# Editing a minibinder against FlgN

A binder that lies across helices has to fit its nonpolar side chains between those of the target without stranding the charged groups nearby. The site on FlgN from Rubripirellula posed this problem, with aromatic and aliphatic residues interspersed with glutamate, aspartate and arginine. All structures and binding effects described here were calculated, and none was measured.

Target sequence: MNWSNRVETYLNELEQTANTIDVILDQTRMGTIGVEVTEVNESTRQLAAALEELEGKISQRDDLLRDPDAPSEGLTLSTKLLGSRQIDDARLAKRCRELAVVIEMTHTRAVSLFVCQYHLADLTTDLVRTLTRTGTPQTYQSAKRNEPKSKSGGGLFDEAA

Starting binder, 63 residues: MPTVDDLSEMIRDPLAIMKEDVPRLRRIYDRLVDSGDDISPAEAQRLQLALKAAEFANRPPTV

The binder's third helix lay against target Phe114 and Tyr118, and its C-terminal loop reached target Ile103 and His107. Each new design was made from the working design, the best so far, and compared with it.

## R46N and A57M

R46N with A57M gave much lower predicted affinity. Binder Arg46 had packed against target Tyr118, Ala121 and Asp122, forming a salt bridge with the aspartate, whereas the shorter asparagine only grazed Tyr118. Met57 pressed more closely on target Val111 than alanine had, and the pose shifted. Lost reach at 46 or added bulk at 57 could have been responsible.

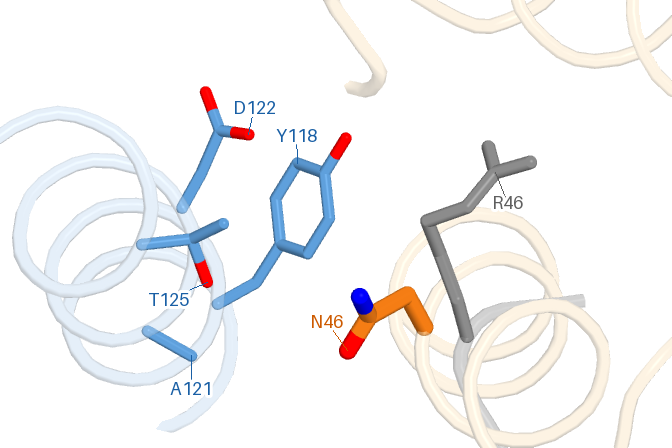
R46N near target Tyr118, Ala121 and Asp122, with the old side chain gray, the new one orange and target residues blue. Dashes in these pictures mark polar contacts in a single prediction; only those that persist from model to model count as bonds in the text.

## A50V and P61H

The calculation strongly disfavored A50V with P61H and found no reliable binding arrangement. Binder Ala50 had rested against target Tyr118, and Pro61 against target Ile58, Ile103 and His107. Valine adds branching and histidine removes proline's backbone constraint, but their effects could not be separated.

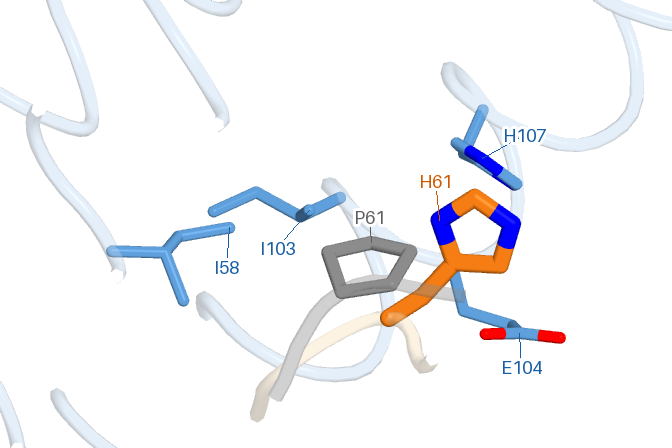
P61H laid onto the earlier pose, beside target Ile58, Ile103 and His107.

## A50V and R59N

With A50V and R59N, the modelled interface deteriorated sharply. Binder Asn59 made a neutral hydrogen bond to target Glu55 in place of arginine's salt bridge. Val50 still touched target Tyr118, but neighboring binder Leu49 lost target Gln117 and Tyr118, suggesting that valine may have crowded the helix away.

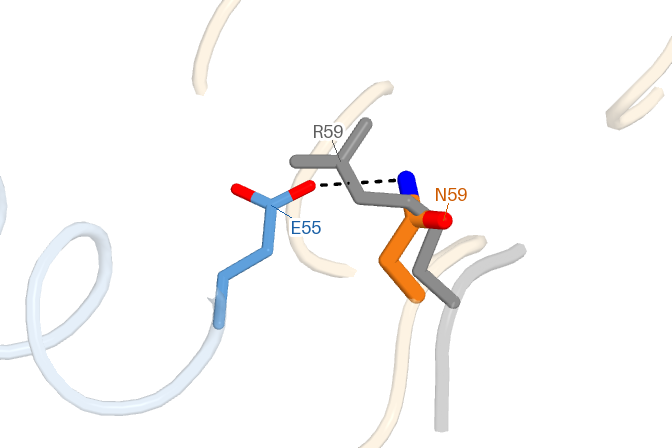
R59N beside target Glu55.

## E43N and L49I

Predicted affinity was far lower after E43N and L49I. Binder Glu43 had only brushed target Arg129, and asparagine found no stable partner. Ile49 kept leucine's contacts with target Thr44, Phe114 and Tyr118 but lost Gln117. Isoleucine branches closer to the backbone, so it may have filled this space less well.

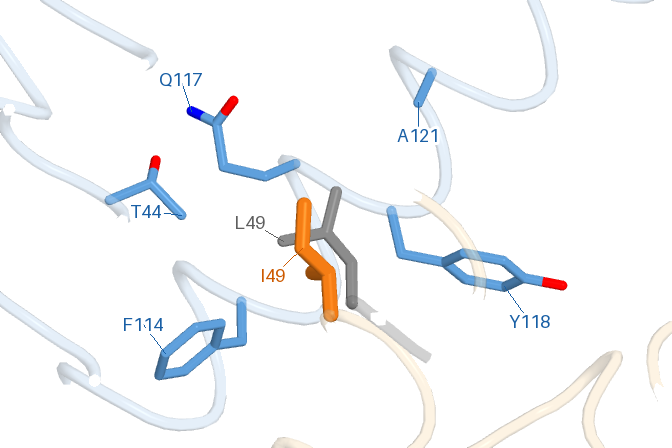
L49I among target Thr44, Phe114, Gln117 and Tyr118.

## R46D and A57R

R46D with A57R was heavily disfavored by the calculation, leaving no dependable pose. Aspartate at binder position 46 would bring a negative charge toward target Asp122, arginine's former partner. Arg57 would place a large cation by nonpolar target Val111. Either mismatch was a plausible cause.

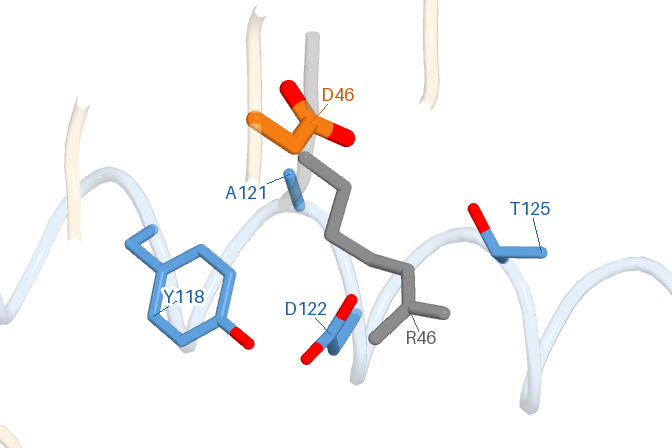
R46D near target Tyr118, Ala121 and Asp122.

## D6E and R46M

The modelled interface improved with D6E and R46M, and this became the working design. Binder Met46 gave up the salt bridge but kept the packing on target Tyr118, Ala121 and Asp122. A long side chain therefore seemed to matter more here than charge, and methionine is easier to bury than arginine. Binder position 6 had no lasting target contact before or after, though its contribution was not isolated. Elsewhere, binder Pro61 lost target Ile58.

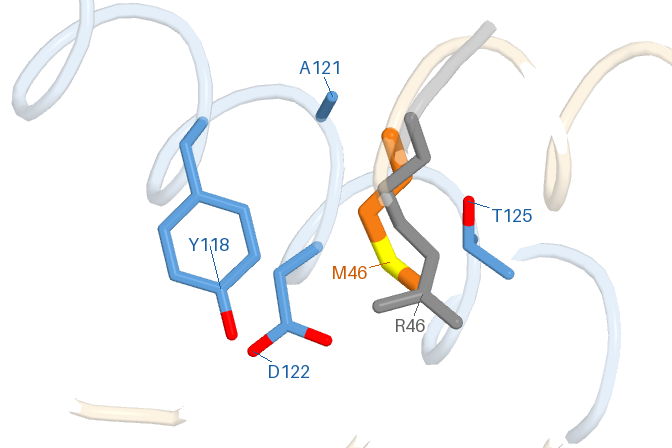
R46M against target Tyr118, Ala121 and Asp122.

## A50G

A50G alone made predicted affinity much lower. Without its methyl group, binder residue 50 hardly reached target Tyr118. The pose moved, and binder Phe56 lost target Glu52. Glycine removes packing surface and tends to destabilize helices, and both may have mattered in this setting.

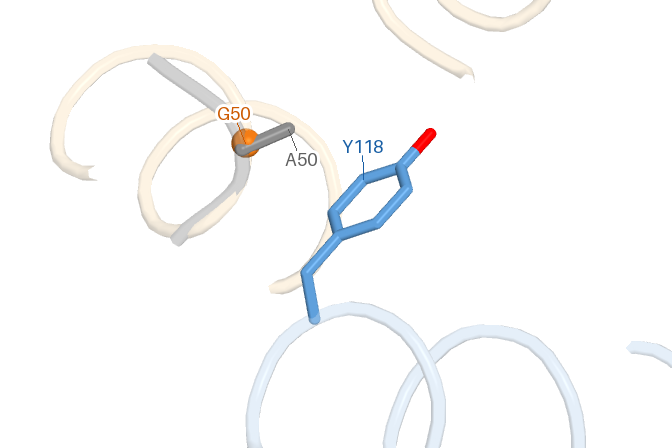
A50G near target Tyr118, with the old binder laid onto the new pose.

## K52V and R59H

K52V with R59H was strongly disfavored, and the calculation could not place the binder with confidence. Binder Lys52 had packed on target Ala48 and Phe114 and paired with target Glu52, while binder Arg59 had paired with target Glu55. Shortening both side chains and removing their charges together probably left this acidic patch poorly matched.

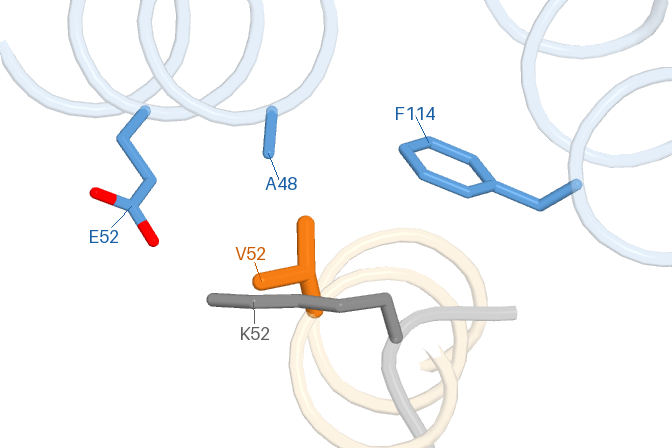
K52V laid onto the earlier pose, near target Ala48, Glu52 and Phe114.

## K52L and F56M

The modelled interface deteriorated badly with K52L and F56M, giving no trustworthy pose. Binder Phe56 had spanned target Ala48, Leu51, Glu52, Glu55 and Phe114, an area that flexible methionine might struggle to cover. Leucine also ruled out binder Lys52's salt bridge, so this design could not single out either edit.

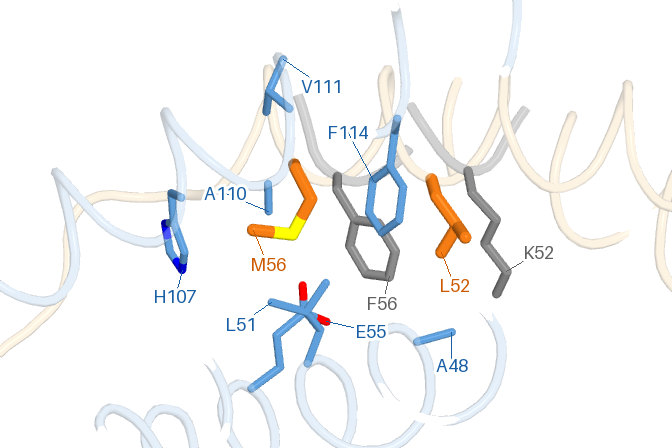
F56M and K52L near target Ala48, Leu51, Glu55 and Phe114.

## A50L and F56L

A50L and F56L together made predicted affinity far lower, and the binding arrangement was uncertain. Leucine would add bulk where binder Ala50 met target Tyr118, while removing the flat ring that binder Phe56 had laid against target Leu51 and Phe114. Keeping both positions hydrophobic was evidently not enough.

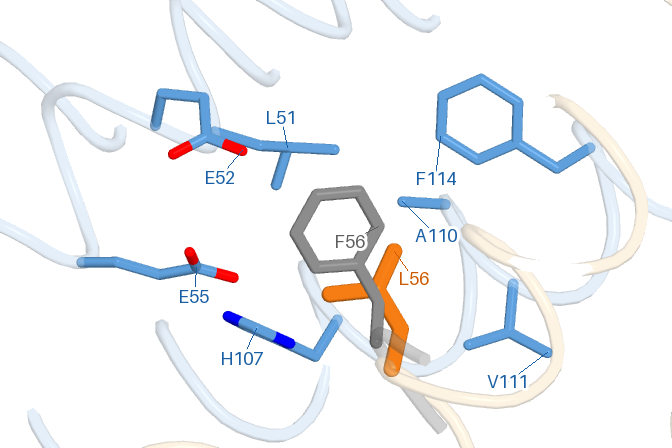
F56L near target Leu51, Glu52, Glu55 and Phe114.

## D5S and E43D

The calculation disfavored D5S with E43D by a wide margin. Binder Asp5 had formed a salt bridge with target Arg129, and serine made no lasting contact. Neither glutamate nor aspartate at binder position 43 held on to the target. The lost charge pair was the likelier explanation, though it was not tested alone.

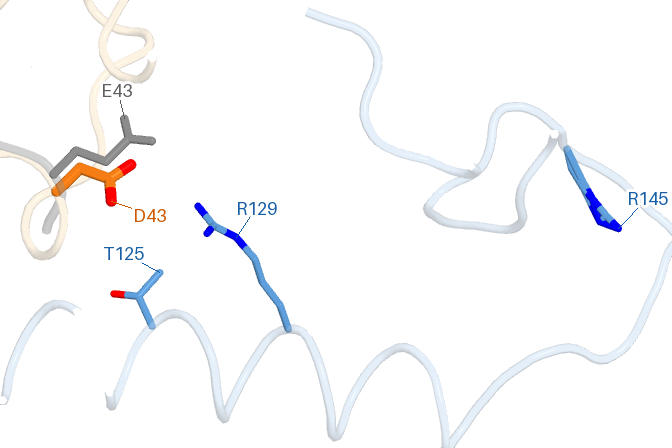
E43D near target Thr125 and Arg129.

## E43Q and V63Y

Predicted affinity was much lower with E43Q and V63Y, and no credible pose emerged. Binder Glu43 had lacked a regular partner, but Val63 had nestled among target Leu14, Ala100 and Ile103, with a backbone hydrogen bond to target Arg61. Tyrosine may have been too large for that nonpolar recess.

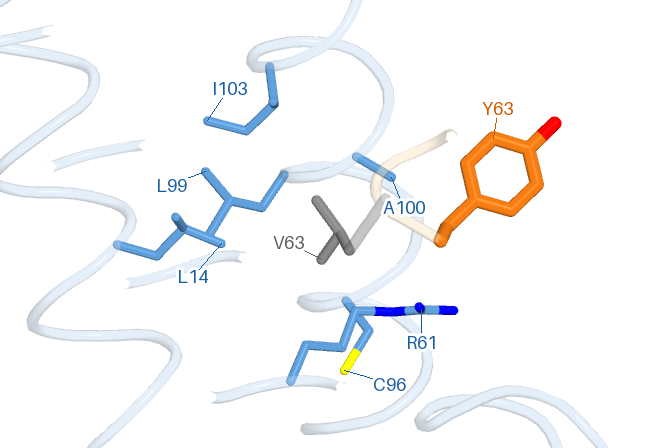
V63Y among target Leu14, Arg61, Ala100 and Ile103.

## L49I

On its own, L49I made the modelled interface deteriorate sharply. Binder Ile49 kept target Phe114, Gln117 and Tyr118 but lost Thr44. Both designs with isoleucine here had thus dropped one of leucine's partners, suggesting that leucine's shape was needed to span the site.

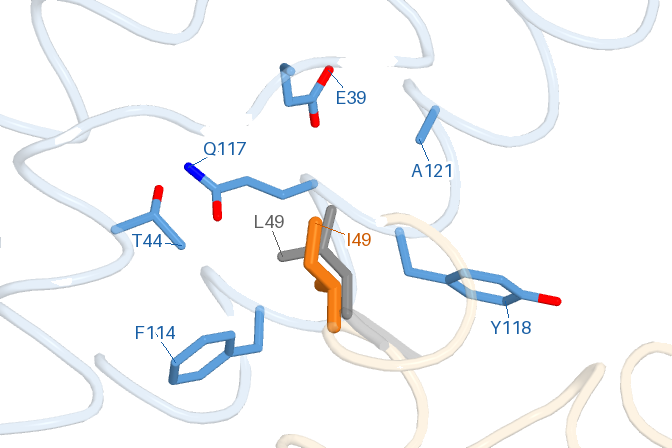
L49I among target Thr44, Phe114, Gln117 and Tyr118.

## F56Y and T62S

F56Y with T62S was strongly disfavored by the calculation, with no reliable pose. Binder Thr62 had only skimmed target Ile58 and Arg61, so suspicion fell mainly on position 56. Tyrosine's added hydroxyl would need both room and a hydrogen-bond partner where the phenyl ring had packed on target Leu51 and Phe114.

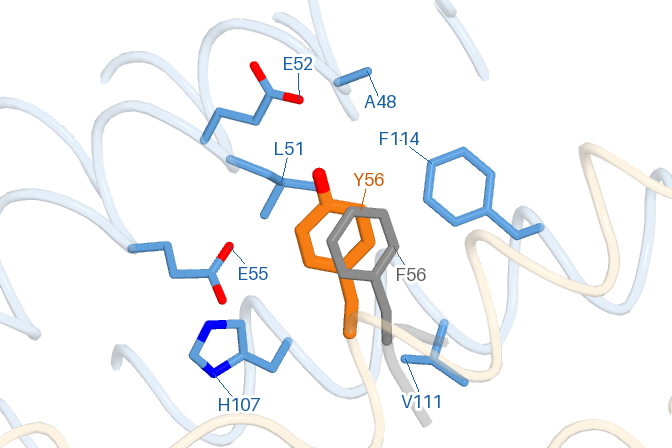
F56Y near target Ala48, Leu51, Glu52 and Phe114.

## A42L

Predicted affinity was higher with A42L, which was carried into the working design. Binder Ala42 had made no consistent target contact, whereas leucine reached target Thr124 and Thr125. Threonine's methyl group offers nonpolar surface, so the gain probably came from extending the packing along this target helix. Binder Val63 also picked up target Ile58.

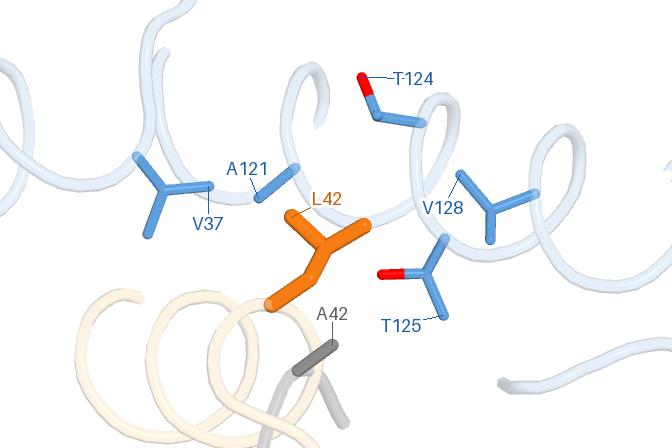
A42L beside target Thr124 and Thr125.

## Q48N and K52L

The calculation favored Q48N with K52L, and both edits joined the working design. Binder Asn48 lightly touched target Thr44, where glutamine had had no stable contact. Leu52 kept lysine's packing on target Phe114 but lost Ala48. Lys52 no longer showed its salt bridge in the preceding working design, so a nonpolar replacement may have sacrificed little, although neither edit was isolated. The result also pointed toward F56M as the problem in the earlier K52L pairing.

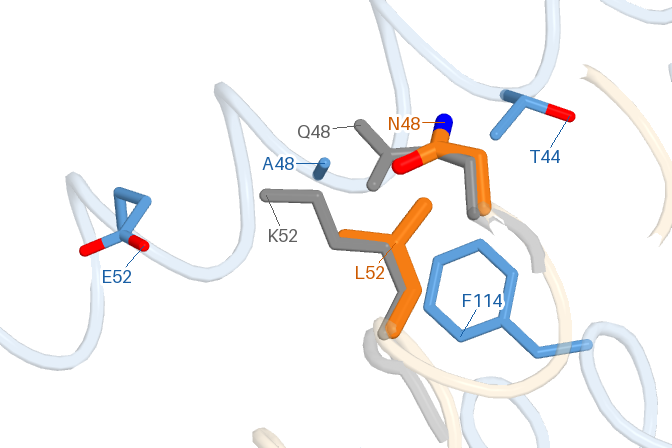
K52L and Q48N near target Thr44, Ala48, Glu52 and Phe114.

## P41K and A57V

After P41K and A57V, the modelled interface deteriorated greatly. Binder Lys41 lost proline's faint contact with target Val37, as binder Gln45 lost its packing there. Val57 packed on target Val111, binder Val4 gained target Arg129, and the backbone hydrogen bond to target Tyr118 passed from binder Arg12 to Ile11. These mixed changes did not clearly explain so large a decline.

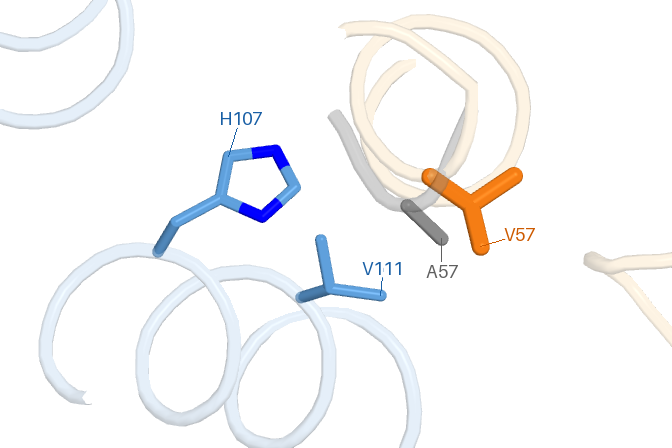
A57V beside target His107 and Val111.

## A50G and V63I

A50G with V63I left predicted affinity about the same, and the working design was retained. Binder Gly50 again scarcely met target Tyr118, and binder Leu49 lost target Phe114. Ile63 reached target Leu14 as well as Ala100 and Ile103, but lacked the backbone hydrogen bond to target Arg61. Fuller packing there may have offset the glycine, or the edits adopted since the earlier A50G design may have made it tolerable.

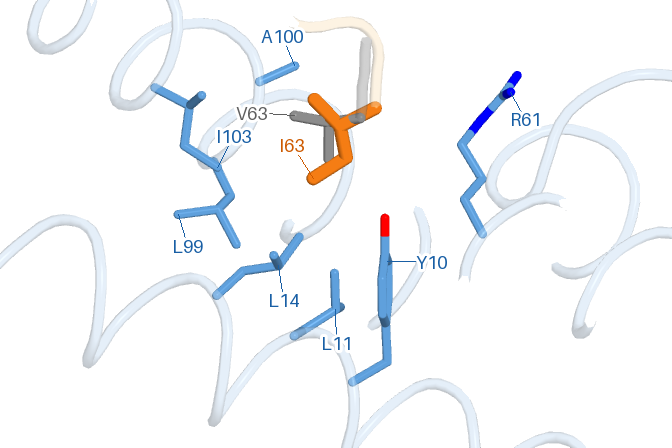
V63I among target Leu14, Ala100 and Ile103.

## F56M

F56M alone gave far lower predicted affinity. Binder Met56 kept target Leu51, Phe114 and the backbone hydrogen bond to His107, but lost Ala48 and Glu52. Elsewhere, binder Gln45 lost target Val40, binder Leu49 lost target Phe114, and binder Arg59 lost its salt bridge to target Glu52. The rigid ring apparently helped seat the whole helix.

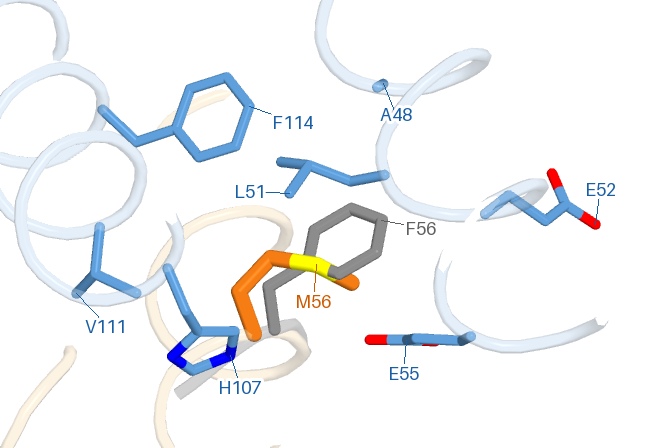
F56M near target Ala48, Leu51, Glu52 and Phe114.

## The final design

The best design was the one reached with Q48N and K52L, which also carried D6E, R46M and A42L. Its interface was modelled with confidence, and its predicted affinity was much higher than that of the starting binder.

Final sequence: MPTVDELSEMIRDPLAIMKEDVPRLRRIYDRLVDSGDDISPLEAQMLNLALLAAEFANRPPTV

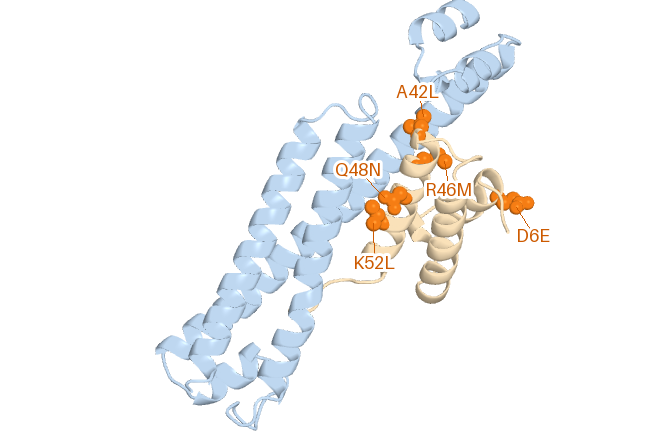
The final complex, with the target pale blue, the binder pale orange and side chains that differ from the start as orange spheres.

## What this target wants from a binder

The predictions favored a closely fitted nonpolar face on the binder's third helix. Binder Leu49 and Phe56 carried its center around target Phe114, supported by Leu52 and Ala53, while Ala50 sat against target Tyr118. Long nonpolar side chains, Leu42 and Met46, extended it over target Ala121 to Thr125. At the other end, binder Pro61 and a valine or possibly isoleucine at 63 covered target Ile103.

Charge appeared best placed at the margins, with binder Arg59 facing target Glu52 and Glu55, and binder Asp5 and Glu43 facing target Arg129.

The calculations argued most directly against isoleucine at binder position 49 and methionine at 56, while the cost of glycine at 50 depended on context. Paired edits also suggested avoiding other replacements for Phe56, short polar residues at 46, anything larger than alanine at 50 or 57, tyrosine at 63, and loss of the charges at 5 and 59.